The target was a ribbon-helix-helix CopG domain-containing protein.

Target sequence: MSTVLHRLSEEMGIEESELVSRGVRAYLRSELGKIEAQLYALCHKHGIKSIYELERAIEKGEVVESDVLDDLMRMDYLESEKTKLKNRLKDVK

Starting nanobody, numbered sequentially: QVQLVETGGGLVQAGGSLRLSCATSGFTSPIANSGWYRQAPGKERELVASILLSGRTMYADSVKGRFTISRDNAKNTISLEMNSLKPDDTAVYYCNITLVSNFSKQNWGQGTQVTVSS

Predicted starting complex, target first:
């Protein structure tokens, strides 16, 4: 593995540490994109832009919470994962 | 083998308080949703309160302002503070969790009886 990284570093003219950093960022951005696509699909299903609109609809009595609980759990989980990925992106040097 | 054990049920006079506790174990996945449900004789099991992964809470209209759900992730416990209890709150109360590893499976405790006398 380190031999491959060294070879790529020389071939591409990028320091090994920078190549690793760029690779990690690219991976995290790809994972973030998958999360955002899933959130978009769930939001589109419910005609909303974010989980907060669904919560407000429940509070107003426009939607019964038990009818949407599974999608609410999924949105809540995905929002948490999105935040984690965004924070990891900030930490990559 | 997810395990949920409820404690804290009992007999209490109307206007009184109880605190239910649910000890959870036997899993490594994050909890997507934690909740308390209840079932009175002759009625269907209903949601009482729940906490999502984010910490966001939801309450049945019949208990808003009187009941408070909380969790302690360090102790793997889920609690329900029940105040201003009414005879209509009489039921078996069940703890429930849904794990991120399997959103389609609800994991139930055995239940604890709460009886509110007039």
């Amino acid at each position: 593995m380190s031999t491959v990284l060294h070879r790529l570093s020389e071939e591409m003219g990028i320091e090994e540490s920078e190549l690793v950093s760029r690779g990690v960022r690219a991976y995290l951005r790809s994972e973030l994109g998958k999360i955002e696509a899933q959130l978009y699909a769930l939001c589109h299903k419910h005609g909303i832009k974010s989980i907060y609109e669904l919560e407000r609809a429940i509070e107003k009595g426009e939607v019964v919470e038990s009818d949407v609980l599974d999608d609410l759990m999924r949105m809540d989980y995905l929002e948490s994962e999105k935040t984690k990925l965004k924070n990891r992106l900030k930490d990559v040097k | 083998q997810v395990q949920l054990v409820e404690t804290g049920g009992g007999l209490v006079q109307a206007g009184g308080s109880l605190r239910l506790s649910c000890a959870t174990s036997g899993f490594t996945s994050p909890i997507a949703n934690s909740g308390w449900y209840r079932q009175a004789p002759g009625k269907e099991r209903e949601l009482v309160a729940s906490i999502l992964l984010s910490g966001r809470t939801m309450y049945a209209d019949s208990v808003k302002g009187r009941f408070t759900i909380s969790r302690d992730n360090a102790k793997n416990t889920i609690s329900l503070e029940m105040n201003s209890l009414k005879p209509d709150d009489t039921a078996v109360y069940y703890c429930n969790i849904t794990l991120v590893s399997n959103f389609s499976k609800q994991n139930w405790g055995q239940g604890t009886q709460v009886t509110v006398s007039s």

All structures and binding effects were computed rather than measured.

## Trial 1: N33D, S54Y and F103Y

The starting nanobody, the first template, received N33D in CDR1, S54Y in CDR2 and F103Y in CDR3. N33 had touched target M73, S54 had hydrogen-bonded to target D76, and F103 had rested against target M73, R74 and Y77. The variant's predicted hold was far looser than the template's, and it was dropped. No reliable pose emerged, and no single replacement could be blamed.

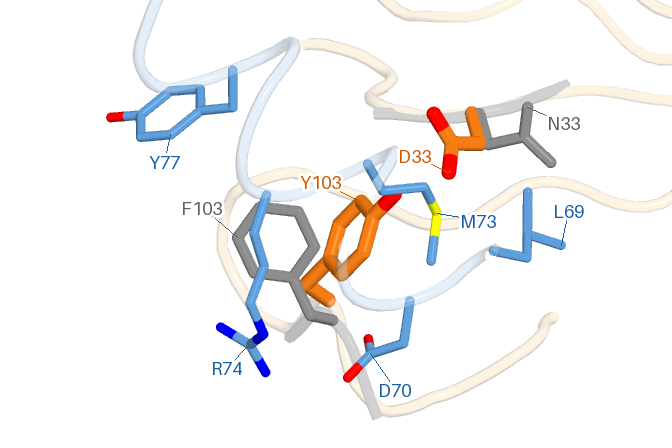
F103Y and N33D, overlaid on the template's pose near target L69, D70, M73, R74 and Y77, with old side chains gray, new ones orange and target residues blue. Dashes in these pictures mark polar contacts in a single prediction; some don't hold up in repeat predictions, and the text doesn't count them.

## Trial 2: L53F, T98N and V100I

L53F in CDR2 accompanied T98N and V100I in CDR3. L53 had made a backbone hydrogen bond to target D76 and, like V100, touched target Y77, while T98 met target M73. The variant was predicted to engage more strongly and became the template. Those contacts persisted, and F53 also reached target S80. Its ring may have covered more of the helix, although its contribution was not isolated.

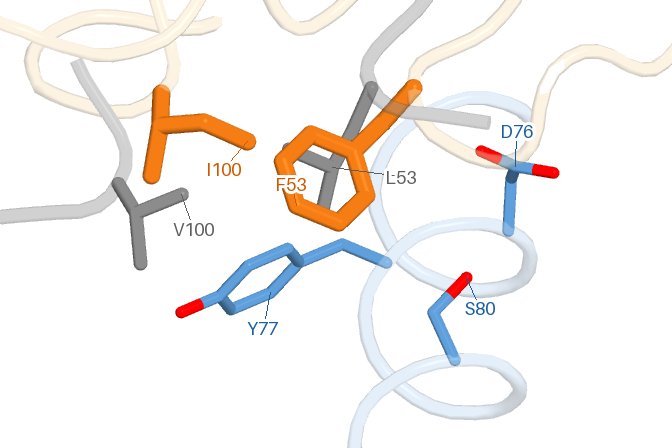
L53F and V100I beside target D76, Y77 and S80.

## Trial 3: R56T

R56T replaced a CDR2 arginine that formed a salt bridge with target E55. The modelled result was a comparable hit, and the template was kept. T56 only grazed target E55 and D76, suggesting that the bridge contributed little.

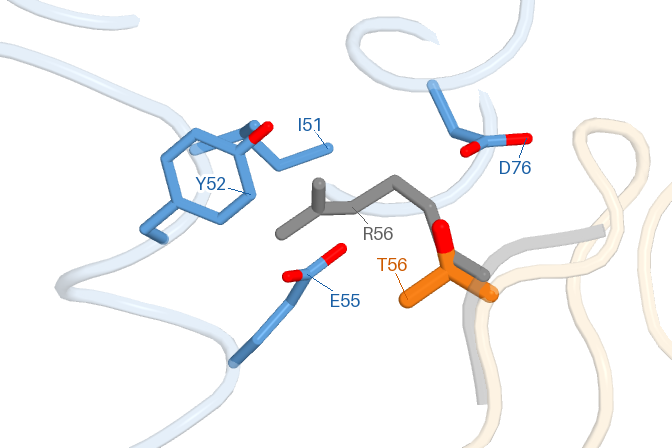
R56T with target I51, Y52, E55 and D76.

## Trial 4: N33V, L52R and R56M

This trial combined N33V, L52R and R56M. N33 had touched target M73, L52 in CDR2 had lain against target L72, M73 and D76, and R56 had paired with target E55. The computed hold was far looser, so the template stood. V33 still met M73, while R52 left it and bridged to E55, which M56 scarcely reached. Binder A32 lost M73, and binder M58 lost L72. A charge beside this hydrophobic patch may have been costly, but the replacements were not separated.

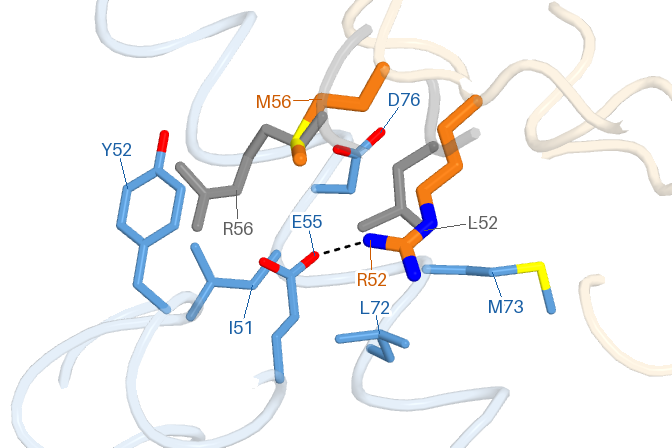
L52R and R56M near target E55, L72, M73 and D76.

## Trial 5: M58N

M58N put a polar amide in CDR2 where methionine had touched target I58 and L72. The variant was predicted to engage about as strongly as the template, which was retained. N58 merely brushed target E65, so the methionine's packing appeared dispensable here.

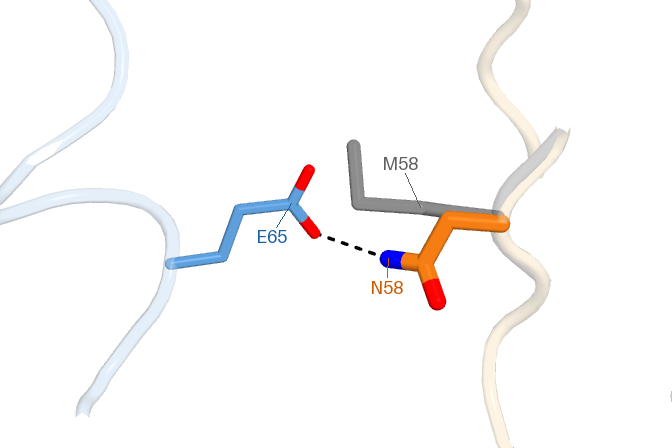
M58N near target E65, with the template overlaid on the new pose.

## Trial 6: N33M

N33M changed the CDR1 asparagine lying against target M73. It gave a stronger predicted hit and became the template. M33 touched both L69 and M73 of the target, and a longer, nonpolar side chain probably suited that pair better. Elsewhere, binder D61 gained a backbone-to-backbone hydrogen bond with target E59, while binder L52 lost target L72 and M73.

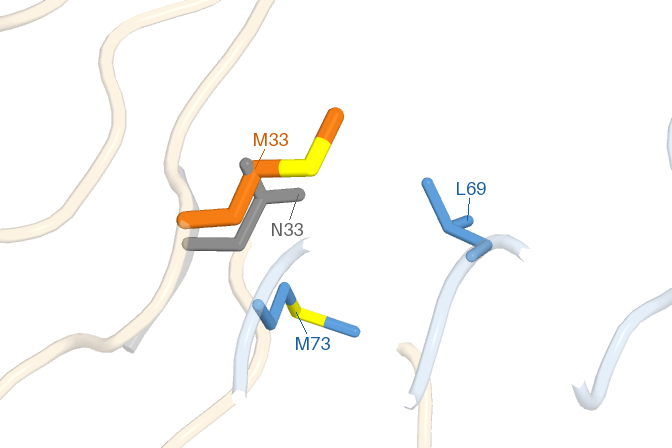
N33M beside target L69 and M73.

## Trial 7: M58L

M58L replaced a methionine that now touched target E55, I58, E59 and L72. The modelled hold was neither firmer nor looser, and the template stayed. L58 kept only E55 and E59, again suggesting that hydrophobic packing from this position mattered little.

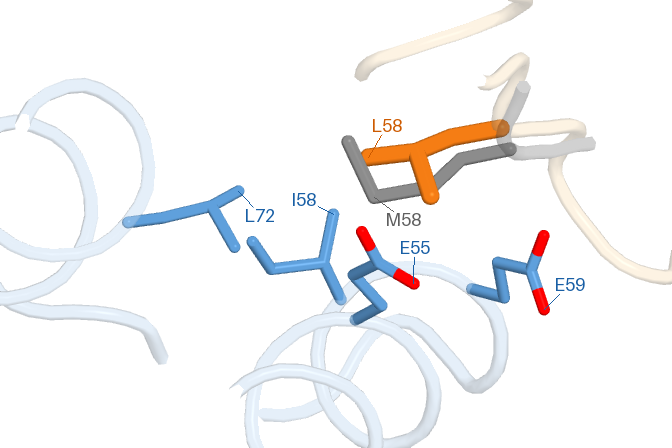
M58L with target E55, I58, E59 and L72.

## Trial 8: L52Y

L52Y replaced a CDR2 leucine whose only remaining contact was target D76. The variant was predicted to engage more strongly and was carried forward as the template. Binder Y52 lay against target L69, L72, M73 and D76 and hydrogen-bonded to target E65. E65 also gained contact with binder framework residue L47 and a hydrogen bond with binder S50, while binder M58, Y59 and D61 let go of target E59. Tyrosine likely fitted because its ring covered the hydrophobic patch while its hydroxyl reached the neighboring carboxylate.

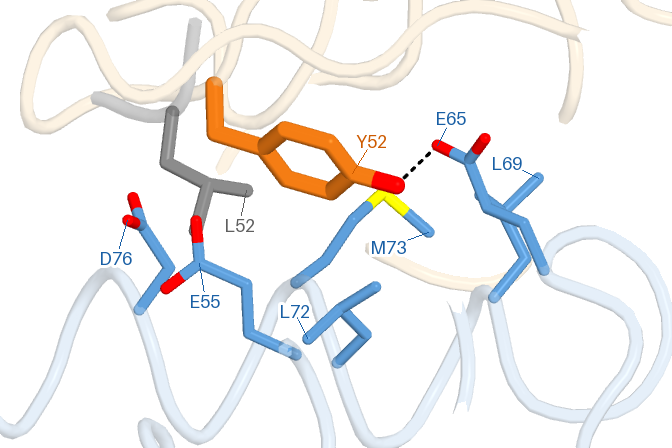
L52Y among target E55, E65, L69, L72, M73 and D76.

## Trial 9: Y52S

Y52S removed the binder ring that spanned target L69, L72, M73 and D76 and bonded to E65. The computed result was a far weaker hit, and the template was kept. S52 touched and hydrogen-bonded to D76 alone, and binder L47 and S50 lost E65. A new hydrogen bond from binder R56 to the target's own Y52 did not compensate. Serine was apparently too short to cover the patch.

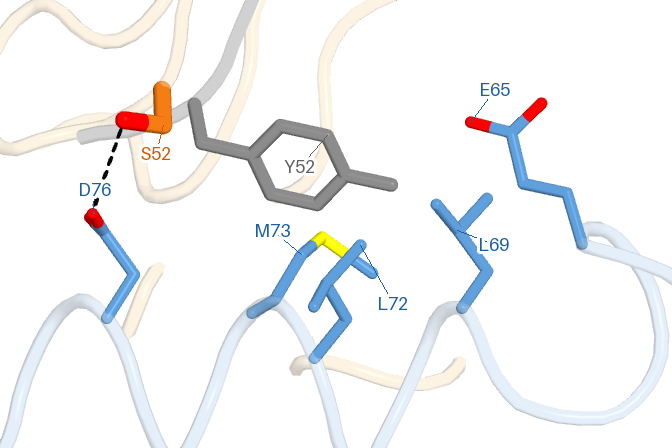
Y52S with target E65, L69, L72, M73 and D76.

## Trial 10: Y52M

Y52M exchanged the same tyrosine, which linked target E65 and the hydrophobic patch, for a flexible nonpolar chain. The predicted hold was looser, so tyrosine stayed. M52 retained target L72, M73 and D76 but missed L69 and E65, and binder S50 and M58 also lost E65. Partial coverage may explain why methionine cost less than serine.

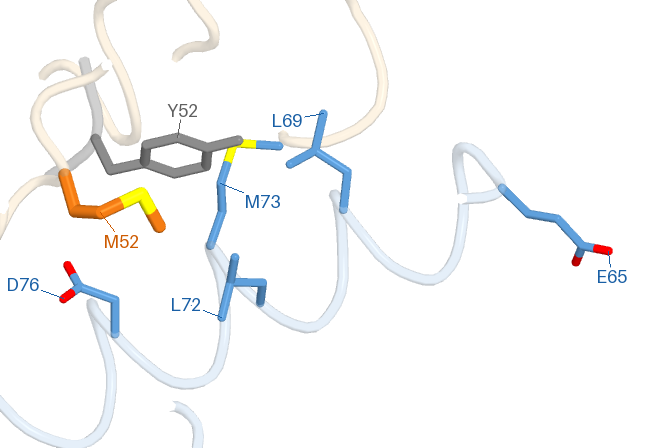
Y52M with target E65, L69, L72, M73 and D76.

## Trial 11: M58W

M58W enlarged a side chain that then touched target E55, I58, E65 and L72. The variant was predicted to engage less strongly and was set aside. W58 contacted only E65, adding a hydrogen bond, while binder L47 lost that residue. Since smaller replacements had shed contacts harmlessly in earlier templates, bulk near E65 was a plausible cause.

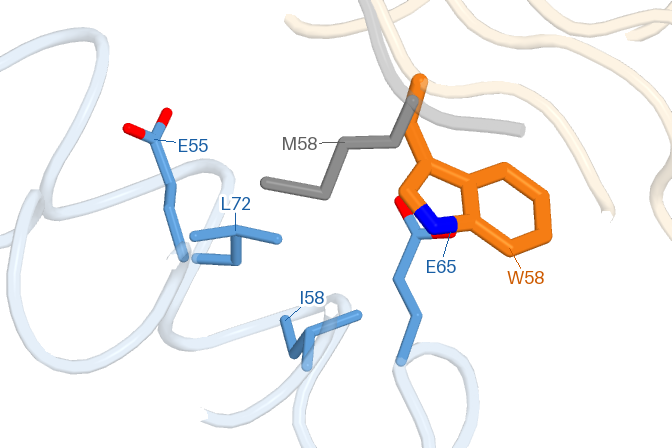
M58W near target E55, I58, E65 and L72.

## Trial 12: I100L

I100L moved the branch point of a CDR3 side chain resting on target Y77. The modelled hit was comparable, and the template kept isoleucine. L100 also met Y77, whose ring seemed to accept either aliphatic shape.

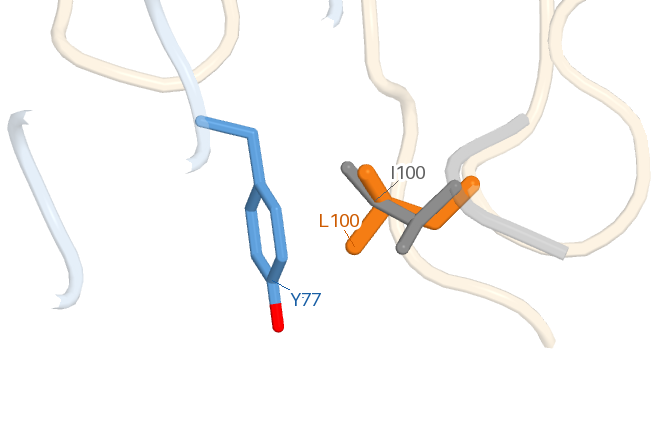
I100L beside target Y77.

## Trial 13: S54D

S54D replaced the CDR2 serine that bonded to target D76 through both backbone and side chain. The predicted hold was far looser, and the variant was dropped. Its pose was too uncertain to supply contacts. Aspartate presumably removed a hydrogen-bond donor and set one negative charge against another.

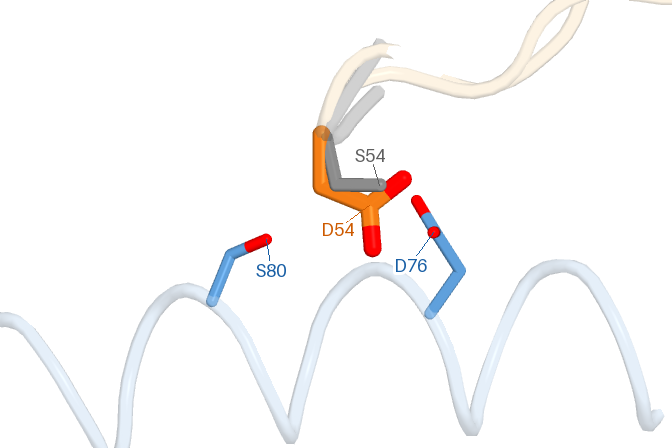
S54D overlaid on the template's pose, near target D76 and S80.

## Trial 14: Y52W

Y52W put a larger ring where binder tyrosine met target E65, L69, L72, M73 and D76. The variant was predicted to engage far less strongly, leaving the template unchanged. W52 kept all those partners except E65, which binder L47 and S50 also lost. Hydrophobic coverage alone thus seemed insufficient, and the indole's bulk may explain why it fared worse than methionine.

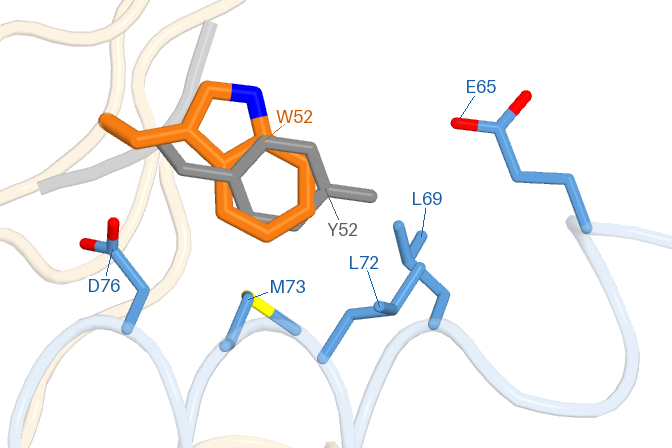
Y52W with target E65, L69, L72, M73 and D76.

## Trial 15: F103V

F103V shortened the CDR3 residue lying across target M73, R74 and Y77. It produced a far weaker predicted hit and was discarded. V103 retained M73 and R74 but no longer reached Y77, suggesting that contact between the two aromatic rings mattered.

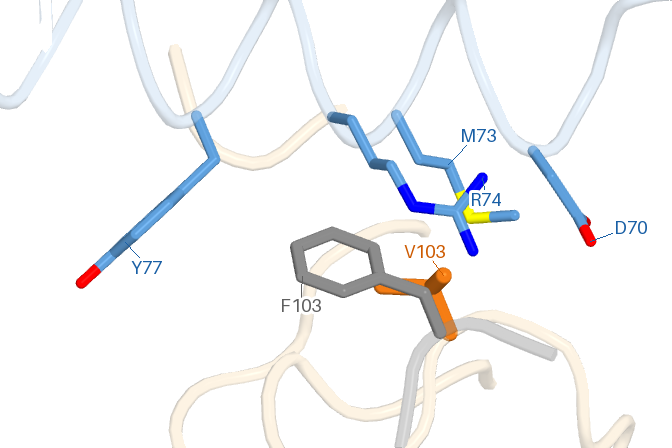
F103V near target D70, M73, R74 and Y77.

## Trial 16: R56K

R56K kept the charge of a residue that touched target I51 and E55 and formed salt bridges with E55 and D76. The computed hold was essentially unchanged, and arginine stayed. K56 touched E55 and bridged to target E59 instead. As with threonine, no particular salt bridge appeared necessary.

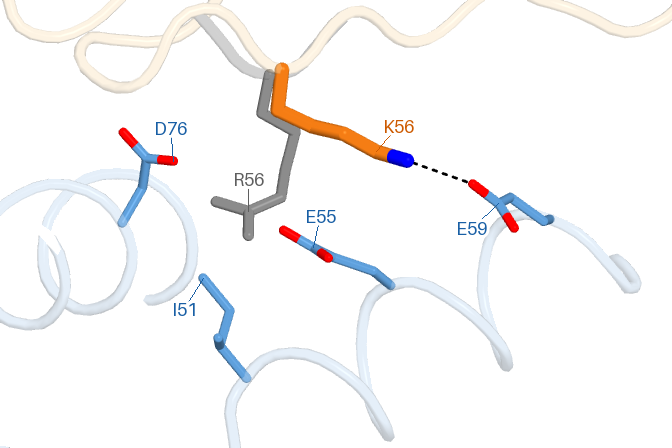
R56K with target I51, E55, E59 and D76.

## Trial 17: A32L, S50R and I100L

A32L in CDR1 and S50R in CDR2 came with I100L. A32 had touched target M73, S50 had hydrogen-bonded to target E65, and I100 had met target Y77. The variant was predicted to engage far less strongly and was not kept. L32 joined L100 on Y77, and R50 bridged to E65 and touched target L69. Binder L47 lost E65, and binder M58 lost target E55 and L72. Because I100L alone had been neutral, crowding from one or both of the other replacements seemed likely.

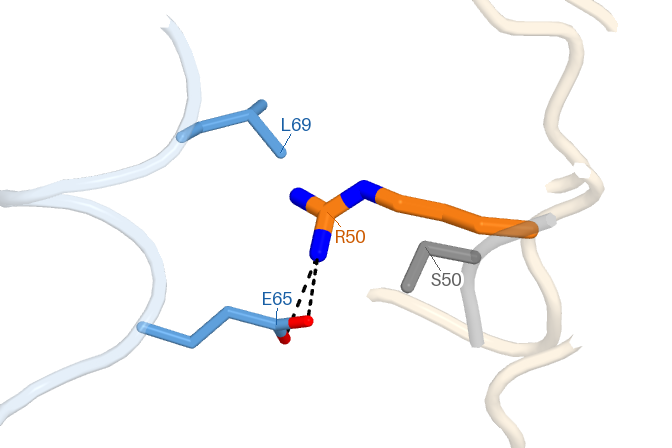
S50R beside target E65 and L69.

## Trial 18: Y52E, N98Y and F103Y

Y52E, N98Y and F103Y changed three binder residues surrounding target M73. Y52 had also contacted target E65, L69, L72 and D76, and F103 had met target R74 and Y77. The modelled hit was far weaker, and the template stood. In a shifted pose, E52 sat near the like charge of target D70, Y98 touched M73 and bonded to D76, and Y103 lay against E65, L72 and M73. Repulsion and the lost ring at position 52 probably contributed, though no replacement was isolated.

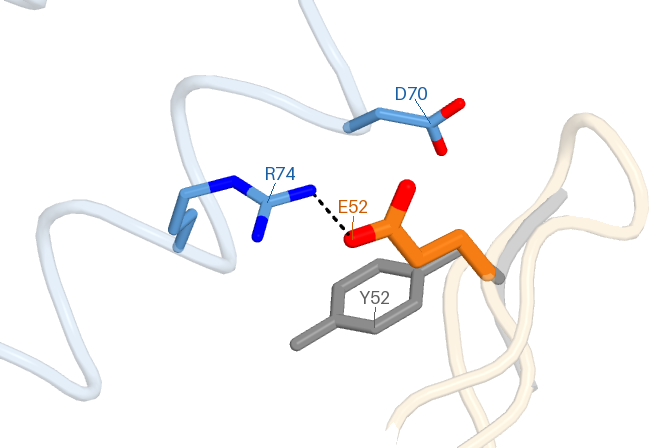
Y52E near target D70 and R74, with the template overlaid on the new pose.

## The resulting design

The best design came from trial 8 and carried N33M, L52Y, L53F, T98N and V100I. Its predicted binding was far stronger than the starting nanobody's, with a confidently modelled interface.

Final sequence: QVQLVETGGGLVQAGGSLRLSCATSGFTSPIAMSGWYRQAPGKERELVASIYFSGRTMYADSVKGRFTISRDNAKNTISLEMNSLKPDDTAVYYCNINLISNFSKQNWGQGTQVTVSS

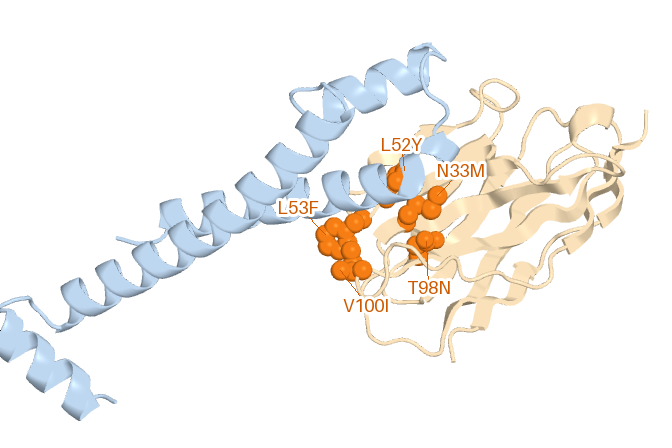
The final complex, with the target pale blue, the binder pale orange and the changed side chains as orange spheres.

The predictions favored nonpolar coverage of the target's helical L69, L72, M73 and Y77, flanked by hydrogen bonds to its E65 and D76. On the binder, that meant tyrosine at 52, methionine at 33, phenylalanine at 103 and serine at 54. Small residues at 32 and 50 also looked suitable, as did F53 and N98, although that evidence came from combined replacements. Position 100 accepted isoleucine or leucine, and 56 and 58 tolerated several side chains without gain. The predictions argued against replacing the tyrosine at 52, shrinking 103, putting tryptophan at 58, or placing an acid opposite target D76.